The starting design is a 76-residue minibinder set against a peptidase A2 domain-containing protein from Thermoproteaceae.

Target sequence: MPIVRINYAAQNTSPADALRMNGPVITIDVEPASVIWSFAQSRGIILNGAKTVPALIDTGALITAIDRSVLNQLGYPPYGTINLATAGGTVAVPIYLVKLVLFSNVPDPRARIILDNMTIASVDLSTQQYKALIGRDILRNVILIYDGVTGQITVTY

Starting binder sequence: SKKAEKDLFLKFLTIAYFEINGNKELSKFKFDFSDSEKKLLKKIIKKVKKKGPKSIDDFVEEFYKLYKKLSKEFLQ

This is the structural model for those sequences.
């Protein structure tokens, strides 16, 4: 059973304080979806490889979103748009088809979650340290444990 | 252009993949296609569904063959 686990080891703060200050940030890869890779490979088209970014687990986000600059680097276009509700109103944003890999930071080489052929909203996270928001479209399929006492995150299904 | 044609094909491929695999939430997405492009896409999706490809590679190959065959008829 796949398990993504994050222990927020910090040199100058407790793990609990690090989790509180920075939020439940995990490491992910963003890469072209398998259906896009299949076409590109069969036709000798060069696509960019995986982009490794910090992602915030966000129970307040309806849909998973990734920074525009990360998605622009993938080498293929968005395939449509979707309307997103924001604090400032509804905005139309591009959508991409991607593959996501969610990583643990603990020593377990099997501790990853792979989500292929996923629709992702392109948004502006340029001012944030994280470059992705993992929303309820992903979280509806997992058990999320936010352990604020010990400073640990567990994502499993 | 070659880039524009490739981009159109990749958008078509993505949408067709979702349609054939039963993603019924496609109505929430907006696509910027001409009437000719919409007709072409619908025809290719119908034909690929009838073939019933069993893998991503088979889907991509069948879609590409139909796109090449039919795009001249619908797109100038």
């Amino acid at each position: 059973m796949p398990i993504v686990r994050i222990n927020y080891a910090a040199q100058n703060t407790s793990p609990a304080d690090a989790l509180r200050m920075n939020g439940p940030v995990i490491t992910i890869d963003v890469e072209p979806a398998s259906v896009i890779w299949s076409f590109a490979q069969s036709r000798g088209i060069i696509l960019n490889g995986a982009k490794t970014v910090p992602a915030l687990i966000d129970t307040g986000a309806l849909i998973t979103a990734i920074d525009r600059s990360v998605l622009n680097q993938l080498g293929y276009p968005p395939y449509g748009t979707i309307n997103l509700a924001t604090a400032g109103g509804t905005v139309a944003v591009p959508i991409y088809l991607v593959k996501l890999v969610l990583f643990s930071n603990v020593p377990d080489p099997r501790a990853r979650i792979i989500l292929d052929n996923m629709t992702i909203a392109s948004v502006d996270l340029s001012t944030q340290q994280y470059k992705a928001l993992i929303g309820r479209d992903i979280l509806r399929n997992v058990i999320l444990i936010y352990d604020g006492v010990t400073g640990q995150i567990t994502v499993t299904y | 252009s070659k880039k524009a044609e490739k981009d159109l094909f990749l958008k078509f491929l993505t949408i067709a993949y979702f349609e054939i695999n039963g993603n019924k939430e496609l109505s929430k997405f907006k696509f910027d296609f001409s009437d000719s492009e919409k007709k072409l896409l619908k025809k290719i999706i119908k034909k690929v569904k009838k073939k019933g490809p069993k893998s991503i590679d088979d889907f991509v190959e069948e879609f590409y063959k139909l796109y090449k065959k039919l795009s001249k008829e619908f797109l100038q």

The binder's first and third helices lie against a target helix bearing V35, S38, F39 and R43. The first helix also reaches the target's Y79 and L97, while a binder loop runs along the strand at target residues 79 to 83. All structures and binding effects here are predicted by computation, not measured in a laboratory. Each design is compared with the parent sequence, the best one so far.

What happens with L13F+D57E, which enlarges a side chain in each of the two helices?

Result: Computed binding goes down, and the design is set aside. In the parent sequence, binder L13 rests against target V35 and F39, and binder D57 hydrogen-bonds to target S38. The new design has no dependable binding pose. A ring may crowd the first site, or the longer acid may overshoot the serine.

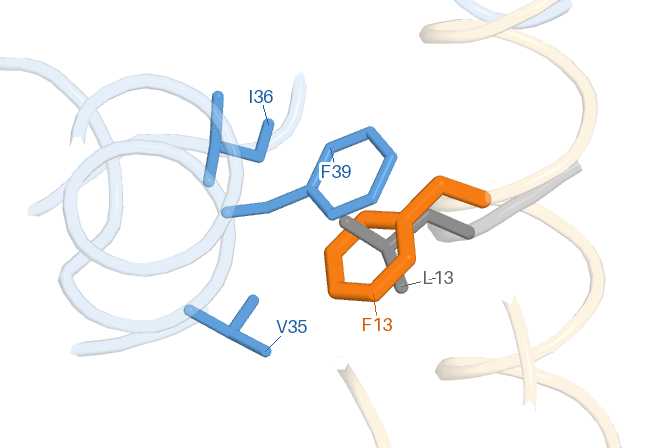
L13F beside target V35, I36 and F39, with the old side chain in gray, the new in orange and target residues in blue. Dashes in these pictures mark polar contacts in a single prediction; only those that persist from model to model count as bonds in the text.

How does T14L+K30Y+I56S fare, with changes in the first helix, the loop and the third helix?

Result: Predicted affinity falls sharply. Binder T14 ordinarily meets target Y79 and L97, K30 makes a backbone hydrogen bond with target T81, and I56 touches target S34 and V35. No reliable pose emerges. Serine offers less nonpolar surface and leucine needs more room than threonine, but neither change can be singled out.

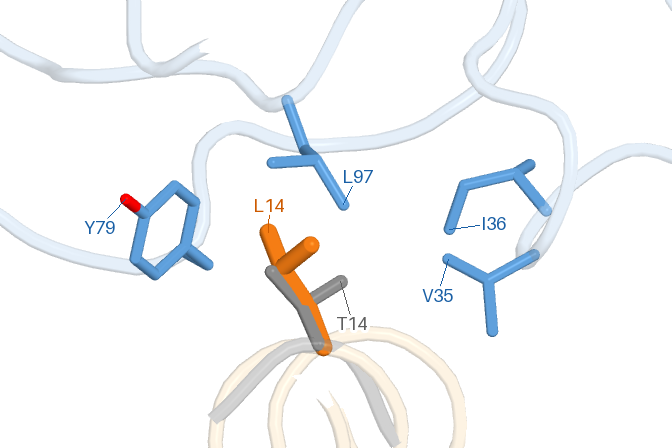
T14L laid onto the parent's pose, near target V35, I36, Y79 and L97.

What does Y17L do, putting an aliphatic side chain in place of a first-helix tyrosine?

Result: This single change is predicted to impair binding severely. Binder Y17 lies against target V35 and N117 and also hydrogen-bonds to N117. Leucine has neither the ring nor a polar group, and its design cannot be placed with confidence. Tyrosine's combination of reach, flat surface and hydroxyl probably suits this partly polar site.

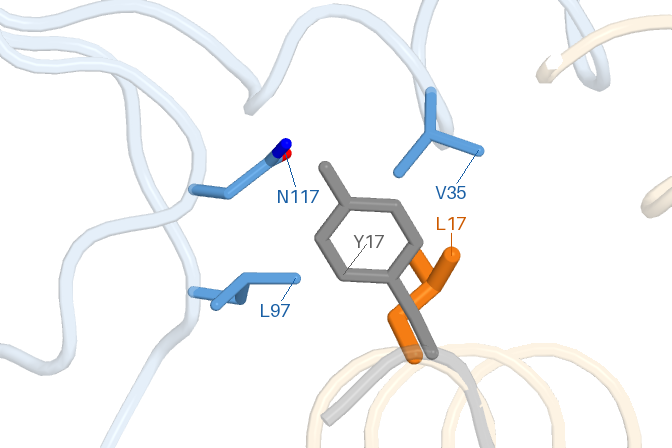
Y17L with target V35, L97 and N117.

Where does K11D+F29Y+V60I leave the binder?

Result: Computed binding drops a long way, and the pose becomes uncertain. In the parent sequence, binder K11 contacts target P77 and Y79, F29 nestles among target Y79, I82, I95 and T119, and V60 meets target S38 and F39. The changes reverse a charge, bring a hydroxyl to a largely nonpolar patch and add bulk between helices. Any of these could be costly.

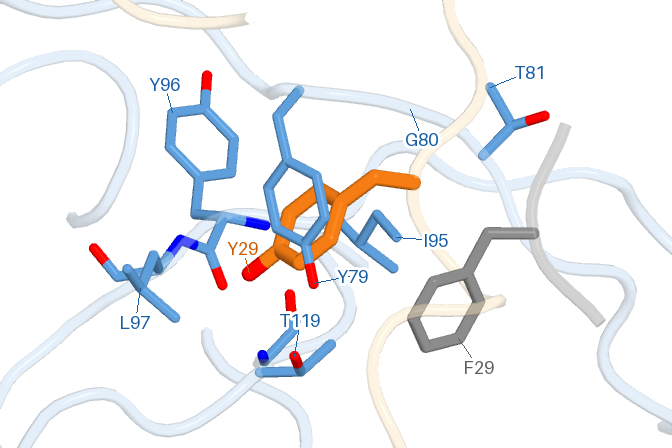
F29Y overlaid on the parent's pose, with target residues including Y79, T81, I95 and T119.

What comes of Y17W+I56F, which introduces larger aromatic side chains in both helices?

Result: The pair is expected to reduce affinity, and it yields no trustworthy pose. Binder Y17 and I56 both lean on target V35, so enlarging them together may overfill that space. Tryptophan can donate a hydrogen bond, but not from where tyrosine holds its hydroxyl, so the link to target N117 may suffer too.

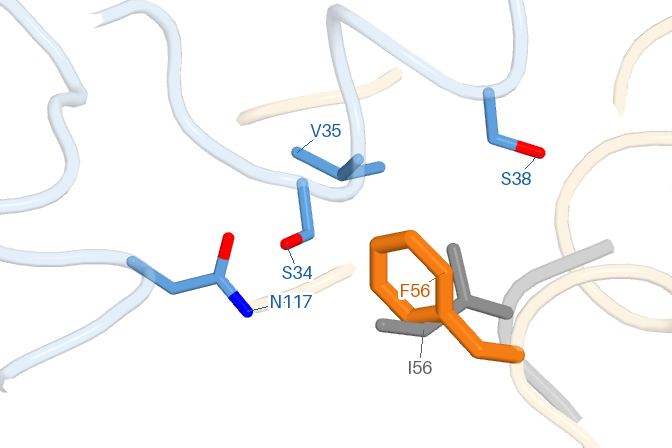
I56F near target S34, V35, S38 and N117.

How does the binder respond to F9Y+F29L, replacing phenylalanines in the first helix and the loop?

Result: Predicted affinity falls. Binder F9 normally sits against target F39, while F29 covers the patch around target I82 and I95. Tyrosine adds polarity to the former contact and leucine offers less surface to the latter. Without a well-defined pose or separate changes, the cause stays open.

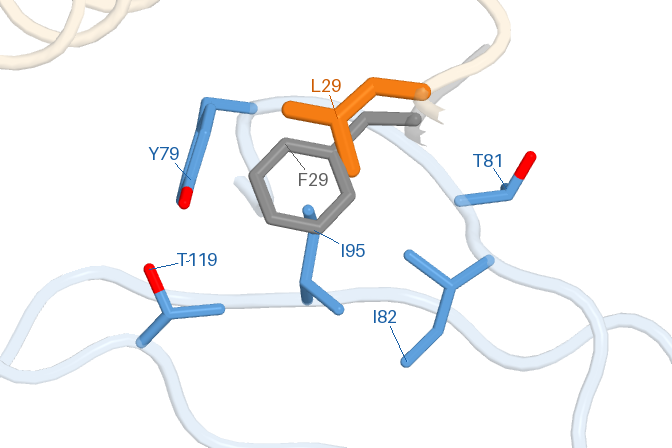
F29L among target Y79, T81, I82, I95 and T119.

What about Y17V, which puts a short, branched side chain in the first helix?

Result: Computed binding goes down, again with no reliable pose. Valine cannot reproduce binder Y17's hydrogen bond to target N117 and offers target V35 less surface. Why it costs less than leucine is unexplained, but both results point to keeping tyrosine.

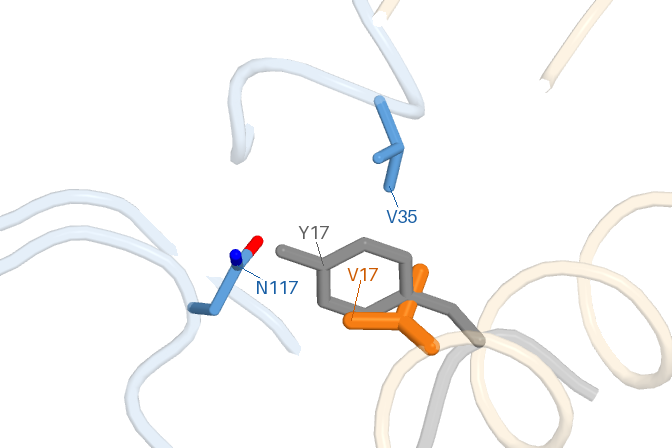
Y17V with target V35 and N117.

What follows when D7V+L10R+Y64E rearranges the charges on both helices?

Result: A large loss of affinity is predicted, and the pose is unresolved. In the parent sequence, binder D7 touches target P77, L10 meets target I36 and F39, and Y64 lies against target F39 and R43. Two nonpolar partners of F39 become charged at once, a plausible source of the loss even though glutamate could in principle pair with R43.

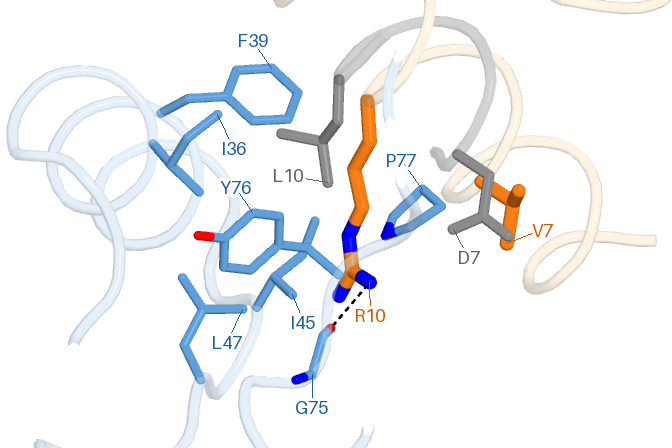
L10R and D7V near target I36, F39, I45, Y76 and P77.

What does K6I do near the beginning of the first helix?

Result: Predicted affinity rises, and this design becomes the parent sequence. Binder residue 6 contacts target I45 both before and after the change. Isoleucine probably makes a better partner for that nonpolar side chain than flexible, charged lysine does. The gain comes even though binder L13 loses touch with target F39.

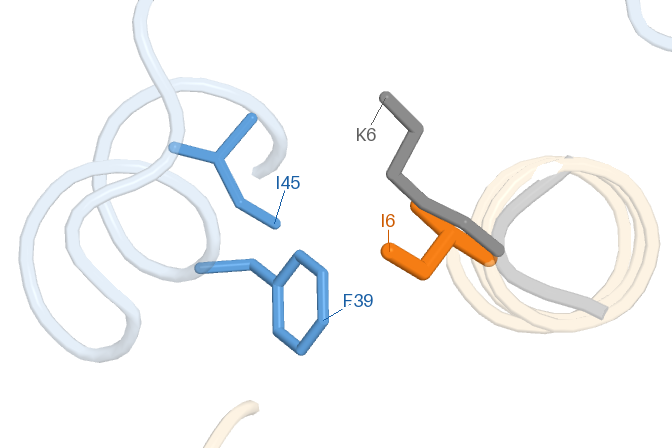
K6I beside target F39 and I45.

How does D7I+I15L+V60M fare, placing nonpolar side chains at three helical positions?

Result: It is predicted to impair binding greatly, and no convincing pose is found. Binder D7 borders target P77, I15 only grazes target Y79, and V60 sits against the target helix at F39. Methionine may be too long there, or the aspartate may matter more than its contact suggests. Adding hydrophobic surface is evidently not enough.

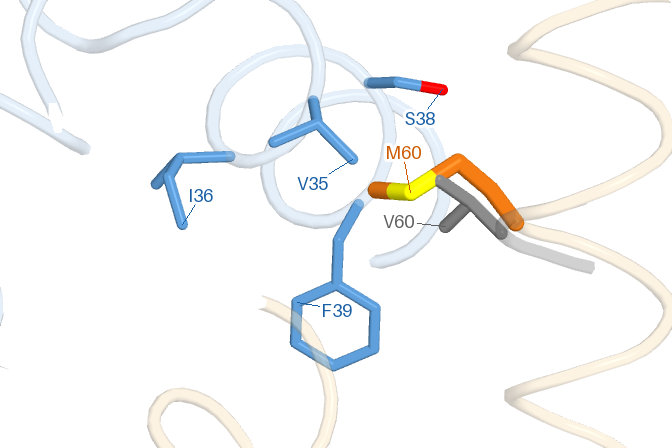
V60M superimposed on the parent's pose, with target V35, I36, S38 and F39.

What happens when K28G+F29L+I56L alters the loop and the third helix together?

Result: The combination is expected to enhance affinity, and all three changes enter the parent sequence. Binder L29 keeps only target I82 from phenylalanine's broad patch, while L56 touches target S34 as well as V35. G28 brushes the target strand, binder S27 gains a backbone hydrogen bond to target N83, and binder L26 and I15 settle against target I82 and Y79, respectively. Meanwhile, binder K11 withdraws from target P77 and Y79, and F18 from target L97.

Glycine's flexibility may let the loop lie closer to the strand, though no single change can claim the credit. F29L has now appeared in both a predicted loss and a predicted gain, so its companions seem to matter.

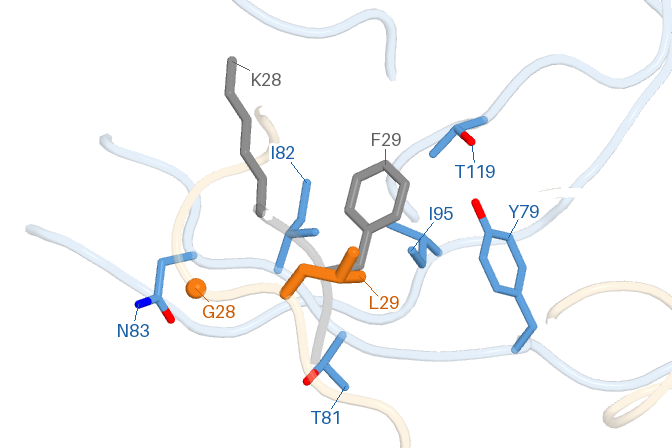
F29L and K28G along target Y79, T81, I82, N83 and I95.

What is the effect of K11R, exchanging one positive side chain for another in the first helix?

Result: Computed binding goes down, so lysine stays. Binder K11 hardly reaches target Y79 in the parent sequence, whereas arginine lies against it. The contacts do not explain the loss, a reminder that an added contact need not be a favorable one.

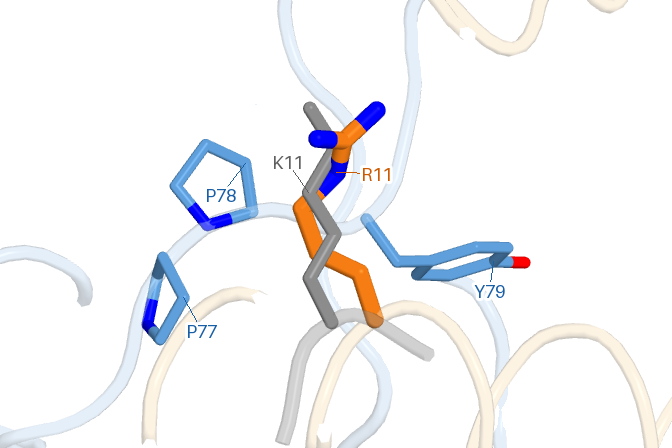
K11R near target P77, P78 and Y79.

How does L29H behave, bringing a polar ring into the loop?

Result: Predicted affinity falls steeply. Histidine leaves leucine's partner, target I82, for target Y79 and I95. Binder F18 regains target L97, but L26 loses target I82, L10 loses target I36, and S27's backbone bond to target N83 disappears. A polar ring seems poorly suited to this isoleucine-rich patch.

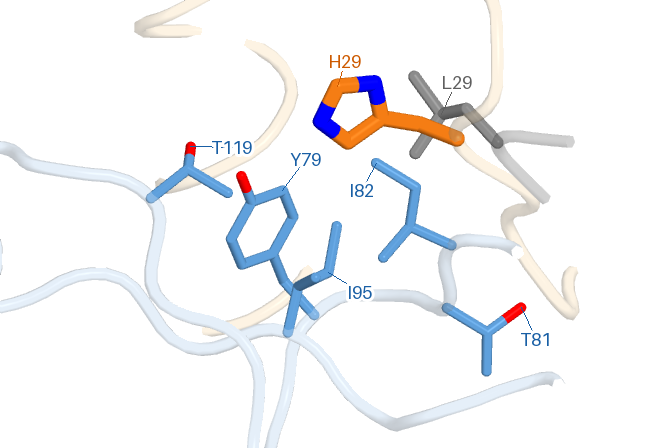
L29H among target Y79, T81, I82, I95 and T119.

What does L13V+L29R bring, with a shorter residue in the first helix and a charge in the loop?

Result: Computed binding goes down by a wide margin. Binder V13 only skims target V35, which leucine contacts well. R29 meets target Y79 and I95 and hydrogen-bonds to Y79, but gives up I82. Binder L10, L26 and S27 lose the same contacts as with histidine. Polarity at position 29 is again a suspect, although the shorter residue 13 may contribute.

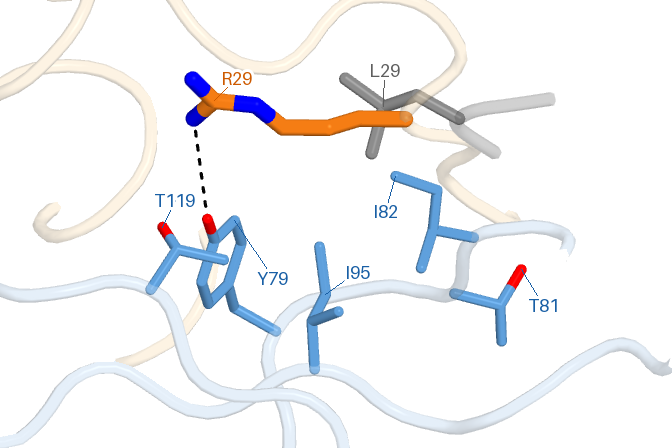
L29R with target Y79, T81, I82, I95 and T119.

What about L10V+S27R, which shortens a first-helix side chain and lengthens one in the loop?

Result: The pair is expected to reduce affinity substantially. Binder V10 retains target I36 and F39 and adds Y76, while L13 picks up target F39 and L29 target I95. However, R27 has no stable contact in place of serine's backbone bond to target N83, and binder L26 leaves target I82. A displaced loop or a looser fit at position 10 could be responsible.

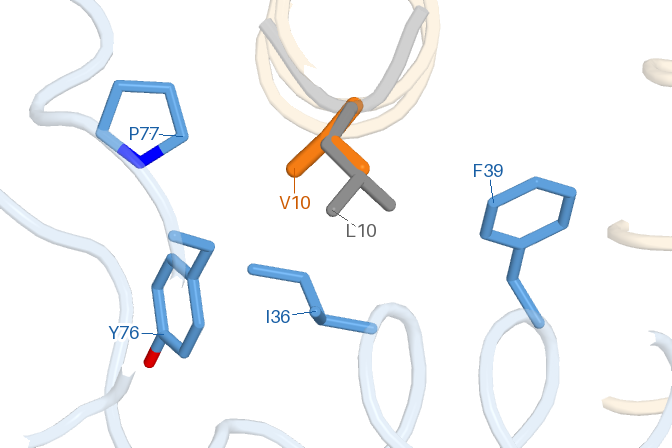
L10V beside target I36, F39, Y76 and P77.

What happens with F18L+L29V, which trims nonpolar side chains in the first helix and the loop?

Result: It is predicted to improve binding, and both changes are kept. Binder L18 holds target Y79, as phenylalanine does, and also reaches L97. V29 keeps target I82 and adds I95, and binder K11 returns to target P77. The smaller side chains may seat better, though their effects are not separated. Binder L10 again loses target I36, L26 loses I82 and S27 loses its bond to N83, so those losses alone cannot explain the earlier declines.

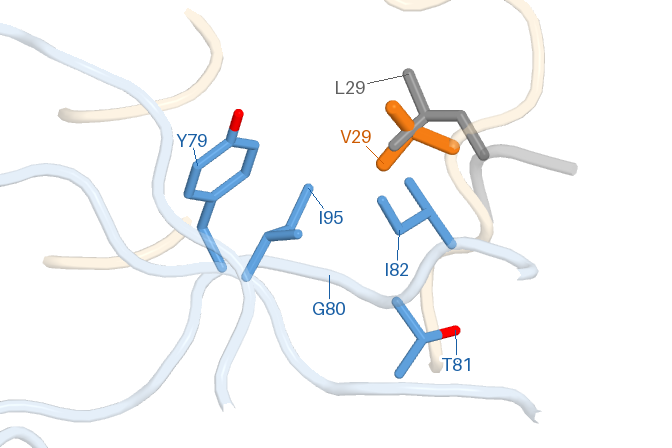
L29V with target Y79, G80, T81, I82 and I95.

This last design is the best overall. It carries K6I+F18L+K28G+F29V+I56L, has a confidently modelled interface, and is predicted to bind far better than the starting design.

Final binder sequence: SKKAEIDLFLKFLTIAYLEINGNKELSGVKFDFSDSEKKLLKKIIKKVKKKGPKSLDDFVEEFYKLYKKLSKEFLQ

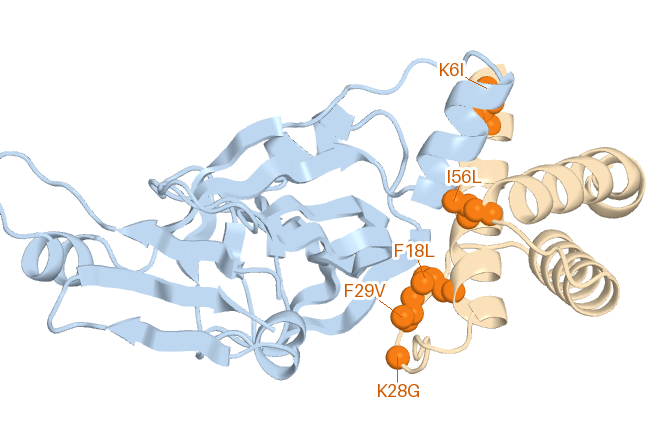
The final complex, with the target in pale blue, the binder in pale orange and side chains that differ from the start as orange spheres.

What, then, does this target want from a binder? The predictions favor nonpolar cover for its V35 and F39, supplied by binder F9, L10, L13, L56, F59, V60 and Y64, with isoleucine at position 6 facing target I45. They favor tyrosine at 17, where it can hydrogen-bond to target N117. Binder T14 and L18 meet target Y79 and L97, while a compact aliphatic residue at 29, following glycine at 28, suits target I82 and I95. The best design also retains polar links from binder K30's backbone to target T81, from D57 to target S38, and from E61 to target R43 as a salt bridge, although none is tested alone.

The clearest changes to avoid are an aliphatic residue at binder position 17, histidine at 29 and arginine at 11. Combined changes also caution against charge at 10, 29 or 64 and extra bulk at 13, 56 or 60. Overall, the predictions favor nonpolar side chains sized to their sites over larger ones or a longer list of contacts.